# Designing a minibinder for a Cajanus cajan beta-barrel protein

The target is the retrovirus-related Pol polyprotein from transposon TNT 1-94-like beta-barrel domain-containing protein of Cajanus cajan.

Target sequence, possibly a single domain: MYESSQNTTYDDQWYLDSGATNHLTPDLSNLGSKSDYTGQEKITIGNGQVIGINHTGTSYFLTPMSSKIFTLKDLLHVPQATKNMLSVSKFCRDNKVYIEFHTHHCLVKSQDSKETLL

Starting minibinder: LPVTIESVEVSEDGRTVTVRVRGPTVPAVLRKAQDIVLELKKRRRIAFATAVARPAKPGVVMELEVIFVPQ

In silico complex, binder last:
């Protein structure tokens, strides 16, 4: 989701990651209905460091461009992360959308109707 | 359990509005949150909005955060 292009605060920016399998945030307040993470998985970041997952939960994006509400399911709370990261593949699968990348912007479109949603 | 707005907070710089909504279910509070976003859009350009819903007694409480485009 291309919501960090400009004029957002740095605490609220979300970055798209086409290679990520999960969404993650360092900020626990981004998690609704949180639960302790009891799994075995760890996050490996670019320098090879393995960092832990503390909680999982759900968050929502609401867009002013349409009445569509997007769900961030199984959002991982990773306190050592430096940014909010959104997994493109998971976001698209969970919300039945796809992302069109253009030179200077991207669009989120419905898989079913091809309507531009964001 | 009716859907109600419990509080509205505006950040010091006026760019962030946080709305606390209570209702019976997650879908109900999300619908209200989207209505609020659409209403705020009429007044000022929105950069994005996020919502977090949590169980409460009674029902569900949602924290909606709306971030406006800088003037």
């Amino acid at each position: 989701m291309y919501e960090s292009s400009q004029n957002t605060t740095y605490d609220d920016q979300w970055y798209l990651d086409s290679g990520a399998t999960n969404h993650l945030t360092p900020d626990l307040s981004n998690l609704g209905s949180k639960s302790d993470y009891t799994g075995q998985e760890k996050i490996t970041i670019g320098n090879g460091q393995v960092i832990g997952i503390n909680h999982t939960g759900t968050s929502y994006f609401l867009t002013p461009m349409s009445s569509k509400i997007f769900t961030l399911k199984d959002l991982l709370h990773v306190p050592q992360a430096t940014k909010n990261m959104l997994s493109v593949s998971k976001f698209c699968r969970d919300n039945k959308v796809y992302i069109e990348f253009h030179t200077h912007h991207c669009l989120v479109k419905s898989q079913d109707s091809k309507e531009t949603l964001l | 359990l009716p859907v109600t707005i419990e509080s509205v907070e505006v950040s010091e710089d006026g760019r962030t509005v946080t709305v606390r909504v209570r209702g019976p279910t997650v879908p109900a509070v999300l619908r209200k949150a989207q209505d609020i976003v659409l209403e705020l859009k009429k007044r000022r350009r929105i950069a994005f909005a996020t919502a977090v819903a949590r169980p409460a007694k009674p029902g569900v409480v949602m924290e909606l955060e709306v971030i406006f485009v800088p003037q």

All structures and binding outcomes here are computed rather than measured.

## 1. Gln34 to Phe

Gln34, on the binder's helix, touches target Leu62 and Ser67 and hydrogen-bonds to the backbone of Thr63 and Ser66. Is it true that a Phe mutant binds about equally well?

No, it is predicted to bind worse, and the starting design remains our reference. No reliable pose emerges, but Phe cannot make those hydrogen bonds, which may explain the loss.

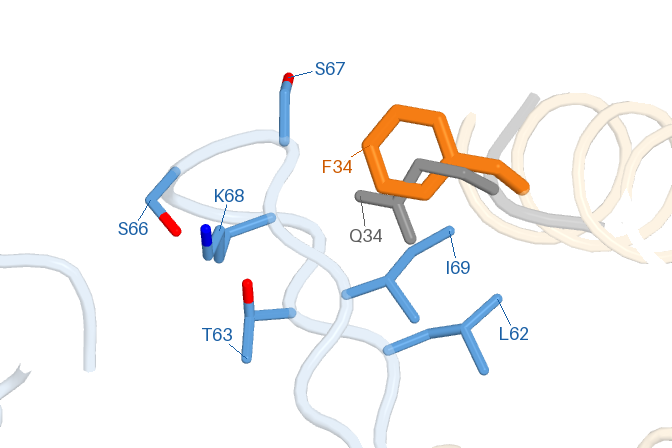
Binder Gln34 (gray) to Phe (orange), with target residues including Leu62, Thr63, Ser66 and Ser67 in blue. The close-ups each come from a single predicted structure, whose polar contacts are dashed; a bond that most other predictions lack is treated as absent in the text.

## 2. Phe48 to Asn

Phe48, on the binder's third strand, grazes target Asp12 and Gln13. What is the net effect of substituting Asn?

Predicted binding falls. The mutant's placement is too uncertain for contacts to explain why.

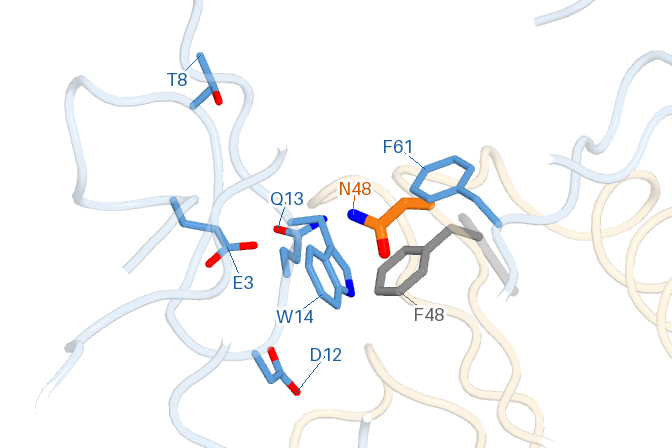
Phe48 to Asn, near target Asp12, Gln13 and Trp14.

## 3. Lys41 to Gly

The binder's helical Lys41 rests against target Pro64 and hydrogen-bonds to its backbone. What does Gly do to the complex?

It strengthens the predicted complex, and this mutant becomes the reference. Gly41 only brushes Pro64, while binder Val37 gains target Thr63 and binder Gln34 loses target Leu62. Removing the long side chain may let the helix settle differently against this loop.

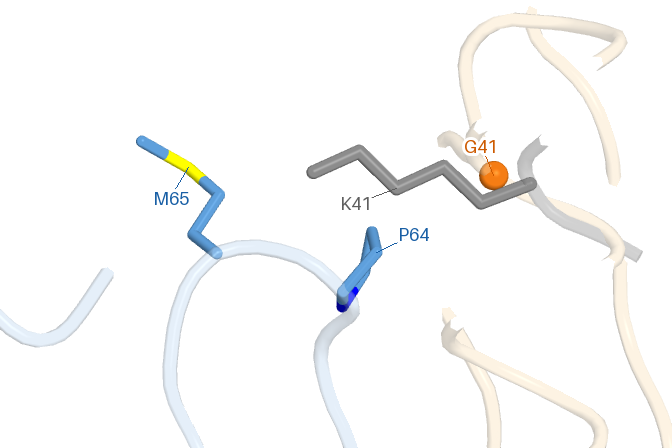
Lys41 to Gly, beside target Pro64 and Met65.

## 4. Gln34 to Leu

Binder Gln34 now hydrogen-bonds to the backbone of target Ser67 and lies against Ser67 and Ile69. Is Leu beneficial here?

No, it is predicted to be highly detrimental. There is no dependable pose, though Leu, like Phe, lacks a side-chain donor for the loop's backbone.

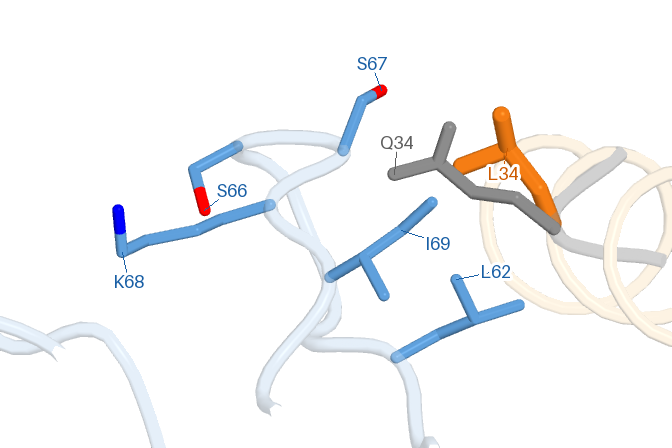
Gln34 to Leu, with target Ser67 and Ile69.

## 5. Ala51 to Leu

On the binder's third strand, Ala51 makes backbone hydrogen bonds with target Ser59 and Tyr60. True or false: the Leu mutant and the reference bind about equally?

False, as predicted binding is worse. Leu51 keeps the Tyr60 bond and reaches target Leu62 but loses the Ser59 bond. Extra bulk may sit awkwardly between the paired strands.

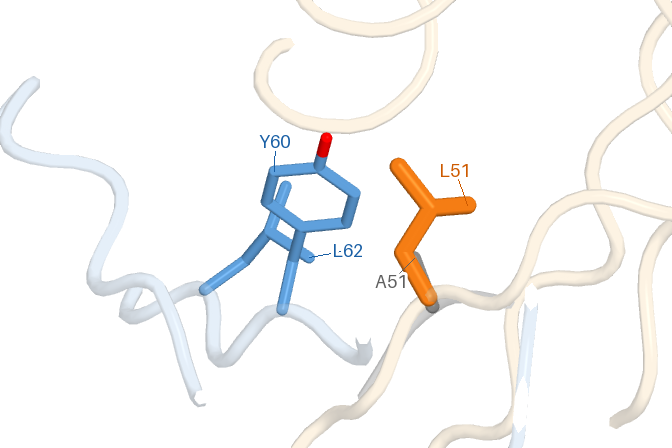
Ala51 to Leu, opposite target Tyr60 and Leu62.

## 6. Ala53 to Glu

Farther along that strand, Ala53 shares a backbone hydrogen bond with target Ser33. What is the net result of substituting Glu?

It brings a gain in predicted binding, so Glu53 joins Gly41 in the reference. Glu53 hydrogen-bonds to Ser33, and binder Met62 meets target Tyr60, although binder Ala51 loses its bond to target Ser59. A polar side chain plausibly suits this polar stretch of loop.

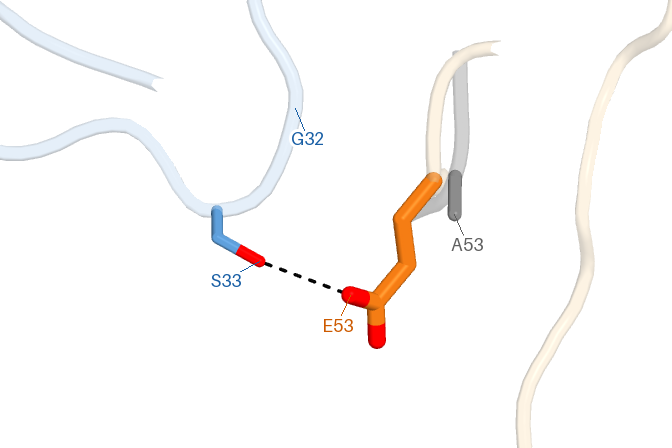
Ala53 to Glu, beside target Gly32 and Ser33.

## 7. Glu53 to Ser

Binder Glu53 hydrogen-bonds to target Ser33. What does shortening it to Ser do to the complex's strength?

Nothing notable is predicted, and Glu stays. The new serine only skims target Gly32 and Ser33, suggesting that the bond is dispensable with a small, polar residue.

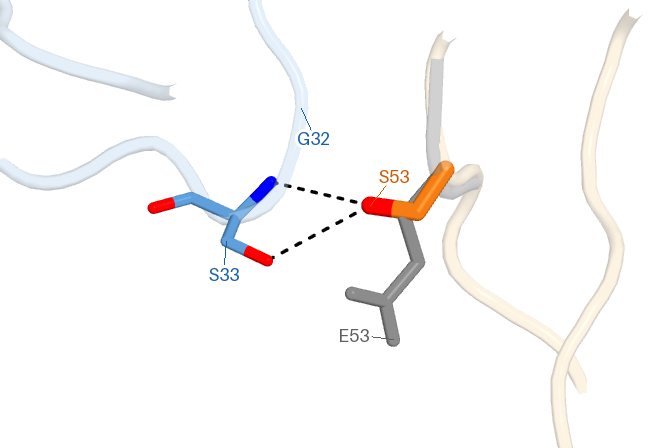
Glu53 to Ser, beside target Gly32 and Ser33.

## 8. Glu53 to Leu

Does it help to replace binder Glu53, the partner of target Ser33, with hydrophobic Leu?

No, predicted binding drops sharply. Leu53 loses the hydrogen bond and scarcely reaches target Gly32 and Ser33. Contacts gained elsewhere, including binder Phe48 with target Trp14, apparently cannot offset a greasy residue at a polar site.

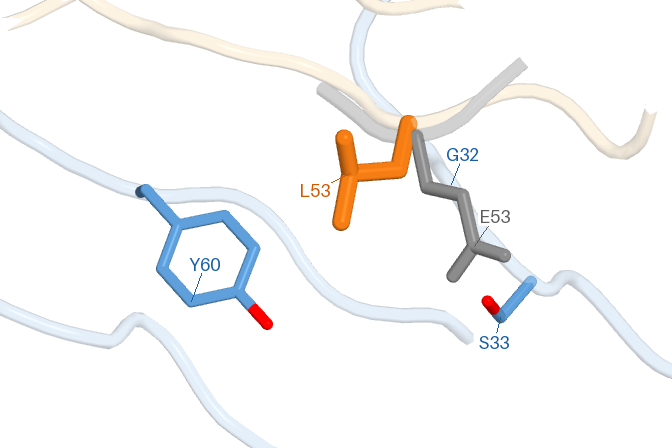
Glu53 to Leu, with target Gly32, Ser33 and Tyr60.

## 9. Ala49 to Leu

Ala49, on the binder's third strand, nestles against target Leu62 and pairs with its backbone. Is it true that a Leu mutant matches the reference?

No, it is predicted to bind far worse. Both interactions survive, so the contacts do not explain the loss, though space may be tight.

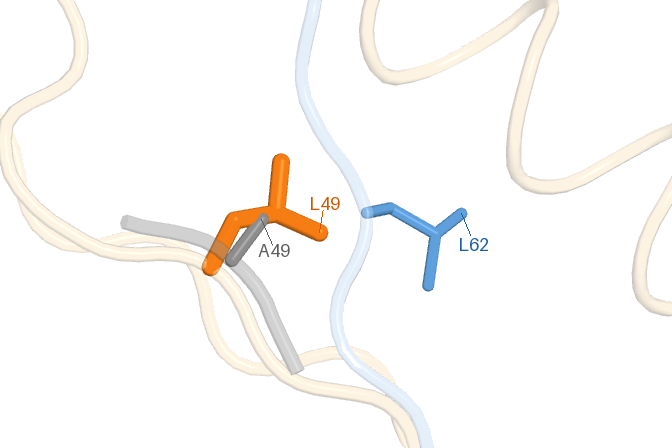
Ala49 to Leu, opposite target Leu62.

## 10. Leu30 to Trp

The binder's helical Leu30 sits against target Tyr60 and Ile69. What is the net effect of enlarging it to Trp?

The prediction is a large loss. Trp30 keeps both partners, but binder Gln34 trades its backbone partners, target Thr63 and Ser66, for Ser67, and binder Met62 leaves Tyr60. The larger ring probably displaces the helix.

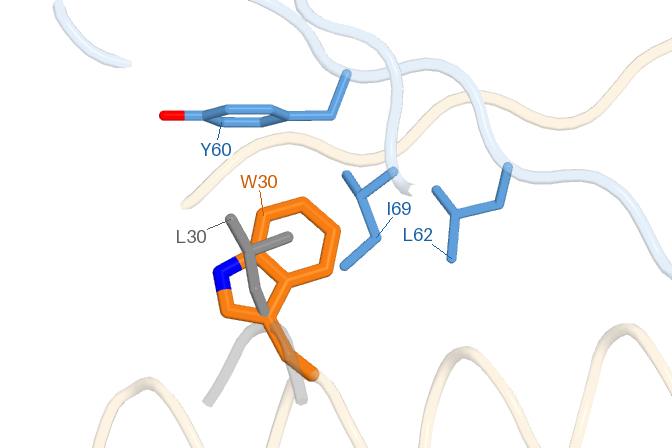
Leu30 to Trp, with target Tyr60, Leu62 and Ile69.

## 11. Ala49 to Phe

Binder Ala49 holds target Leu62 through packing and a backbone hydrogen bond. What does Phe do to the complex?

It greatly weakens predicted binding. Phe49 retains Leu62 and adds target Thr63 and Pro64, but binder Ile46 loses Pro64. Together with the Leu result, this suggests room for only a small side chain.

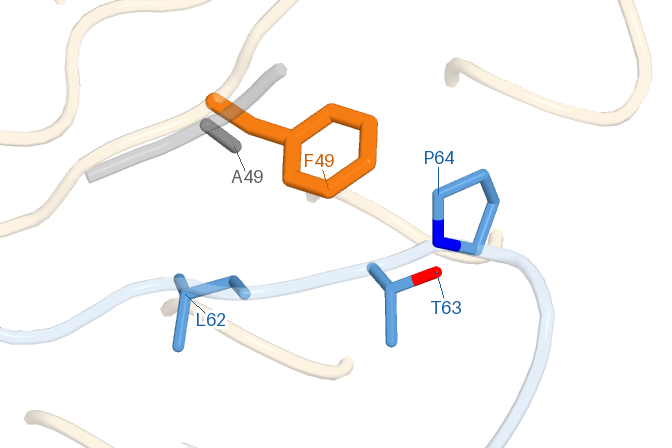
Ala49 to Phe, with target Leu62, Thr63 and Pro64.

## 12. Phe48 to Tyr

Binder Phe48 makes only glancing contact with target Asp12. Is Tyr, with its added hydroxyl, beneficial?

No, it is predicted to be inconsequential, and Phe stays. Tyr48 leans on target Trp14, a contact that seems to add little.

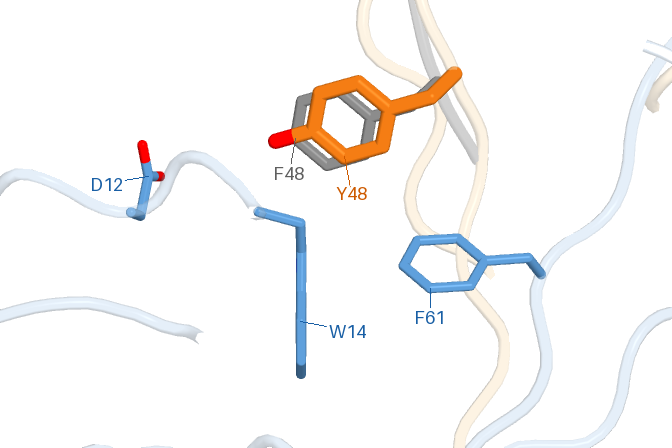
Phe48 to Tyr, near target Asp12, Trp14 and Phe61.

## 13. Glu53 to Ile

Branched Ile replaces binder Glu53, which hydrogen-bonds to target Ser33. True or false: binding stays about the same?

False, as it is predicted to be far worse. Ile53 pairs with the Ser33 backbone and touches target Tyr60, but binder Gln34, Val37 and Met62 lose contacts with target Thr63, Leu62 and Tyr60, respectively. Accommodating Ile may unsettle the wider interface.

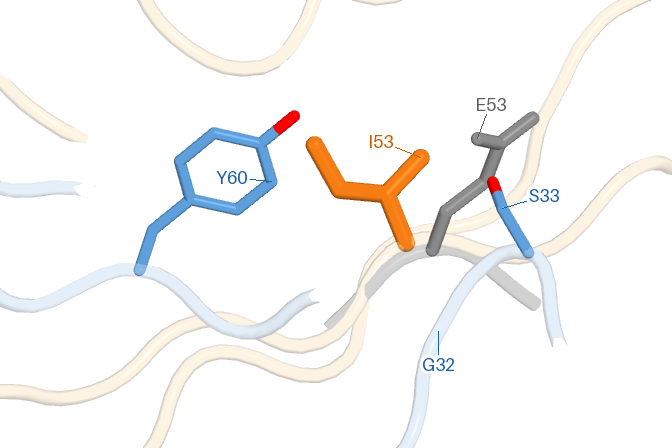
Glu53 to Ile, with target Gly32, Ser33 and Tyr60.

## 14. Glu53 to Arg

What is the net effect of reversing the charge of binder Glu53, bonded to target Ser33, by substituting Arg?

Predicted binding suffers a large loss. Arg53 gives up the bond and hardly meets target Gly32 and Ser33. Since Ser is tolerated without that bond, length or positive charge is the likelier problem.

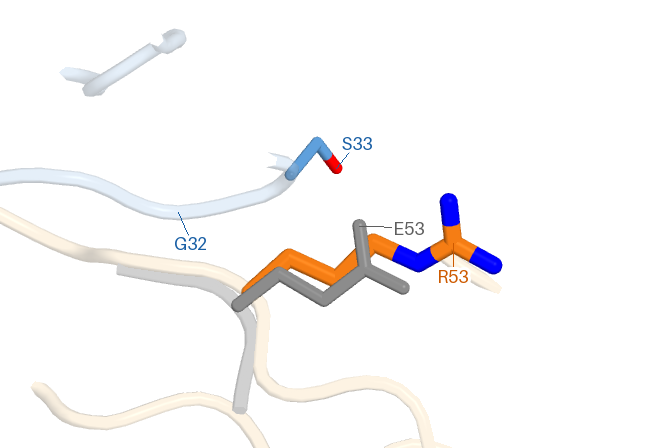
Glu53 to Arg, beside target Gly32 and Ser33.

## 15. Glu53 to Gln

Binder Glu53 offers target Ser33 a charged hydrogen-bond partner. What does its neutral counterpart, Gln, do to the complex?

Predicted strength hardly changes, so the reference stands. Gln53 also bonds to Ser33, suggesting that negative charge is unnecessary.

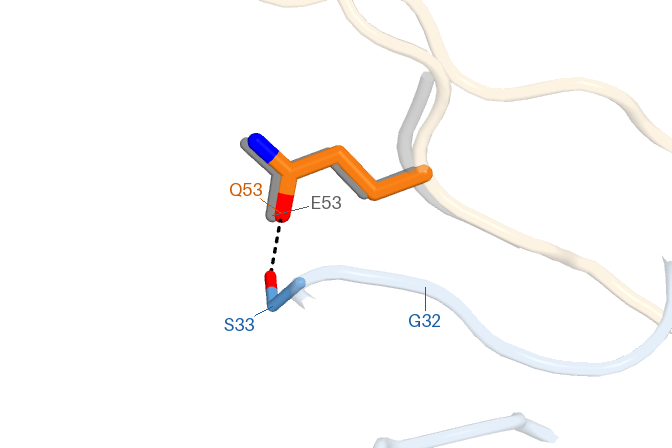
Glu53 to Gln, beside target Gly32 and Ser33.

## 16. Gln34 to Lys

In the reference, binder Gln34 bonds to the backbone of target Thr63 and Ser66 and touches Ile69. Does Lys improve engagement?

No, predicted binding is about equal, and Gln stays. Lys34 preserves these interactions and adds packing against target Ser67. Its amine can apparently replace the amide as a hydrogen-bond donor.

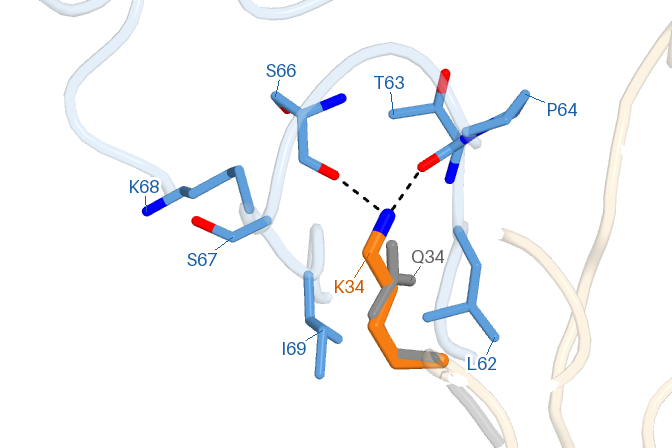
Gln34 to Lys, with target Thr63, Ser66, Ser67 and Ile69.

## 17. Phe48 to Leu

Binder Phe48 still just brushes target Asp12. Is it true that a Leu mutant binds about as well as the reference?

No, it is predicted to bind better and becomes the reference. Leu48 contacts target Tyr2. Binder Leu38 gains target Met65 and Ser66, and binder Ala51 gains target Leu62, while binder Val37 loses target Thr63. A smaller residue that remains hydrophobic may allow a closer fit.

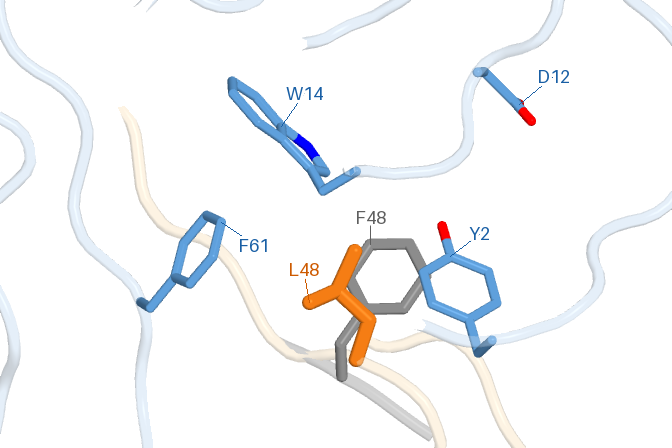
Phe48 to Leu, near target Tyr2, Asp12 and Trp14.

## 18. Gln34 to Phe

With Gly41, Leu48 and Glu53 in place, binder Gln34 bonds to the backbone of target Thr63 and Ser66 and touches Ser67 and Ile69. What is the net effect of Phe in this setting?

A loss is again predicted. Phe34 lies against target Leu62, Ser67 and Ile69, but the hydrogen bonds vanish, as do the recent gains at binder Leu38 and Ala51. Packing seems a poor substitute for those bonds.

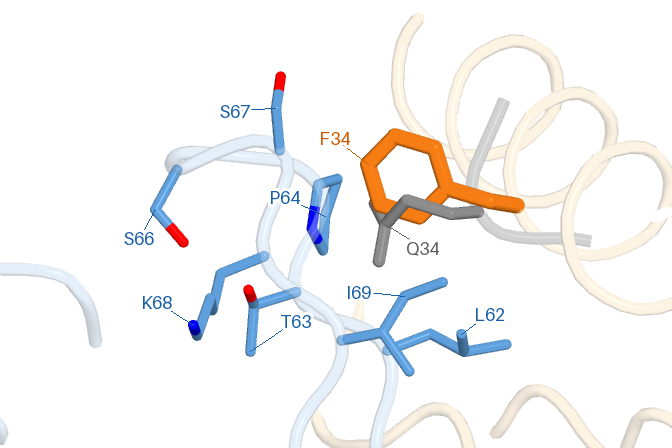
Gln34 to Phe, with target Leu62, Thr63, Ser66, Ser67 and Ile69.

## What this target wants

The best design carries Lys41 to Gly, Phe48 to Leu and Ala53 to Glu, and is predicted to bind far better than the start.

Its sequence: LPVTIESVEVSEDGRTVTVRVRGPTVPAVLRKAQDIVLELGKRRRIALATAVERPAKPGVVMELEVIFVPQ

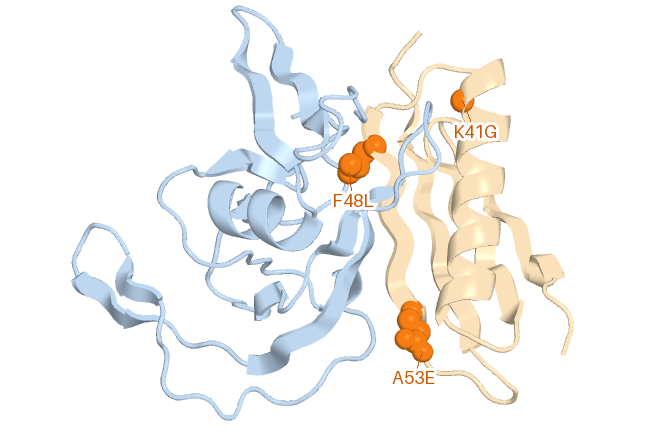
The final complex, with the target pale blue, the binder pale orange and side chains that differ from the start as orange spheres.

The predictions favor a binder strand that pairs with target Tyr60 and Leu62 through the backbones of Ala51 and Ala49. Alongside it, the binder's helix places Leu30 against target Tyr60 and Ile69, and Val37 against target Leu62 and Pro64. Binder position 34 does best with a flexible donor, Gln or Lys, for the backbone of the target's loop.

Elsewhere on the binder, the predictions prefer Gly to Lys at 41, and Leu to an aromatic ring or Asn at 48. At 53, facing target Ser33, polar Glu, Gln and Ser do about equally well.

The substitutions to avoid, by these predictions, are bulky residues at 49 and 51, Trp at 30, hydrophobic residues at 34, and Leu, Ile or Arg at 53. Several of these add contacts yet lower predicted binding, so fit appears to matter more than extra packing.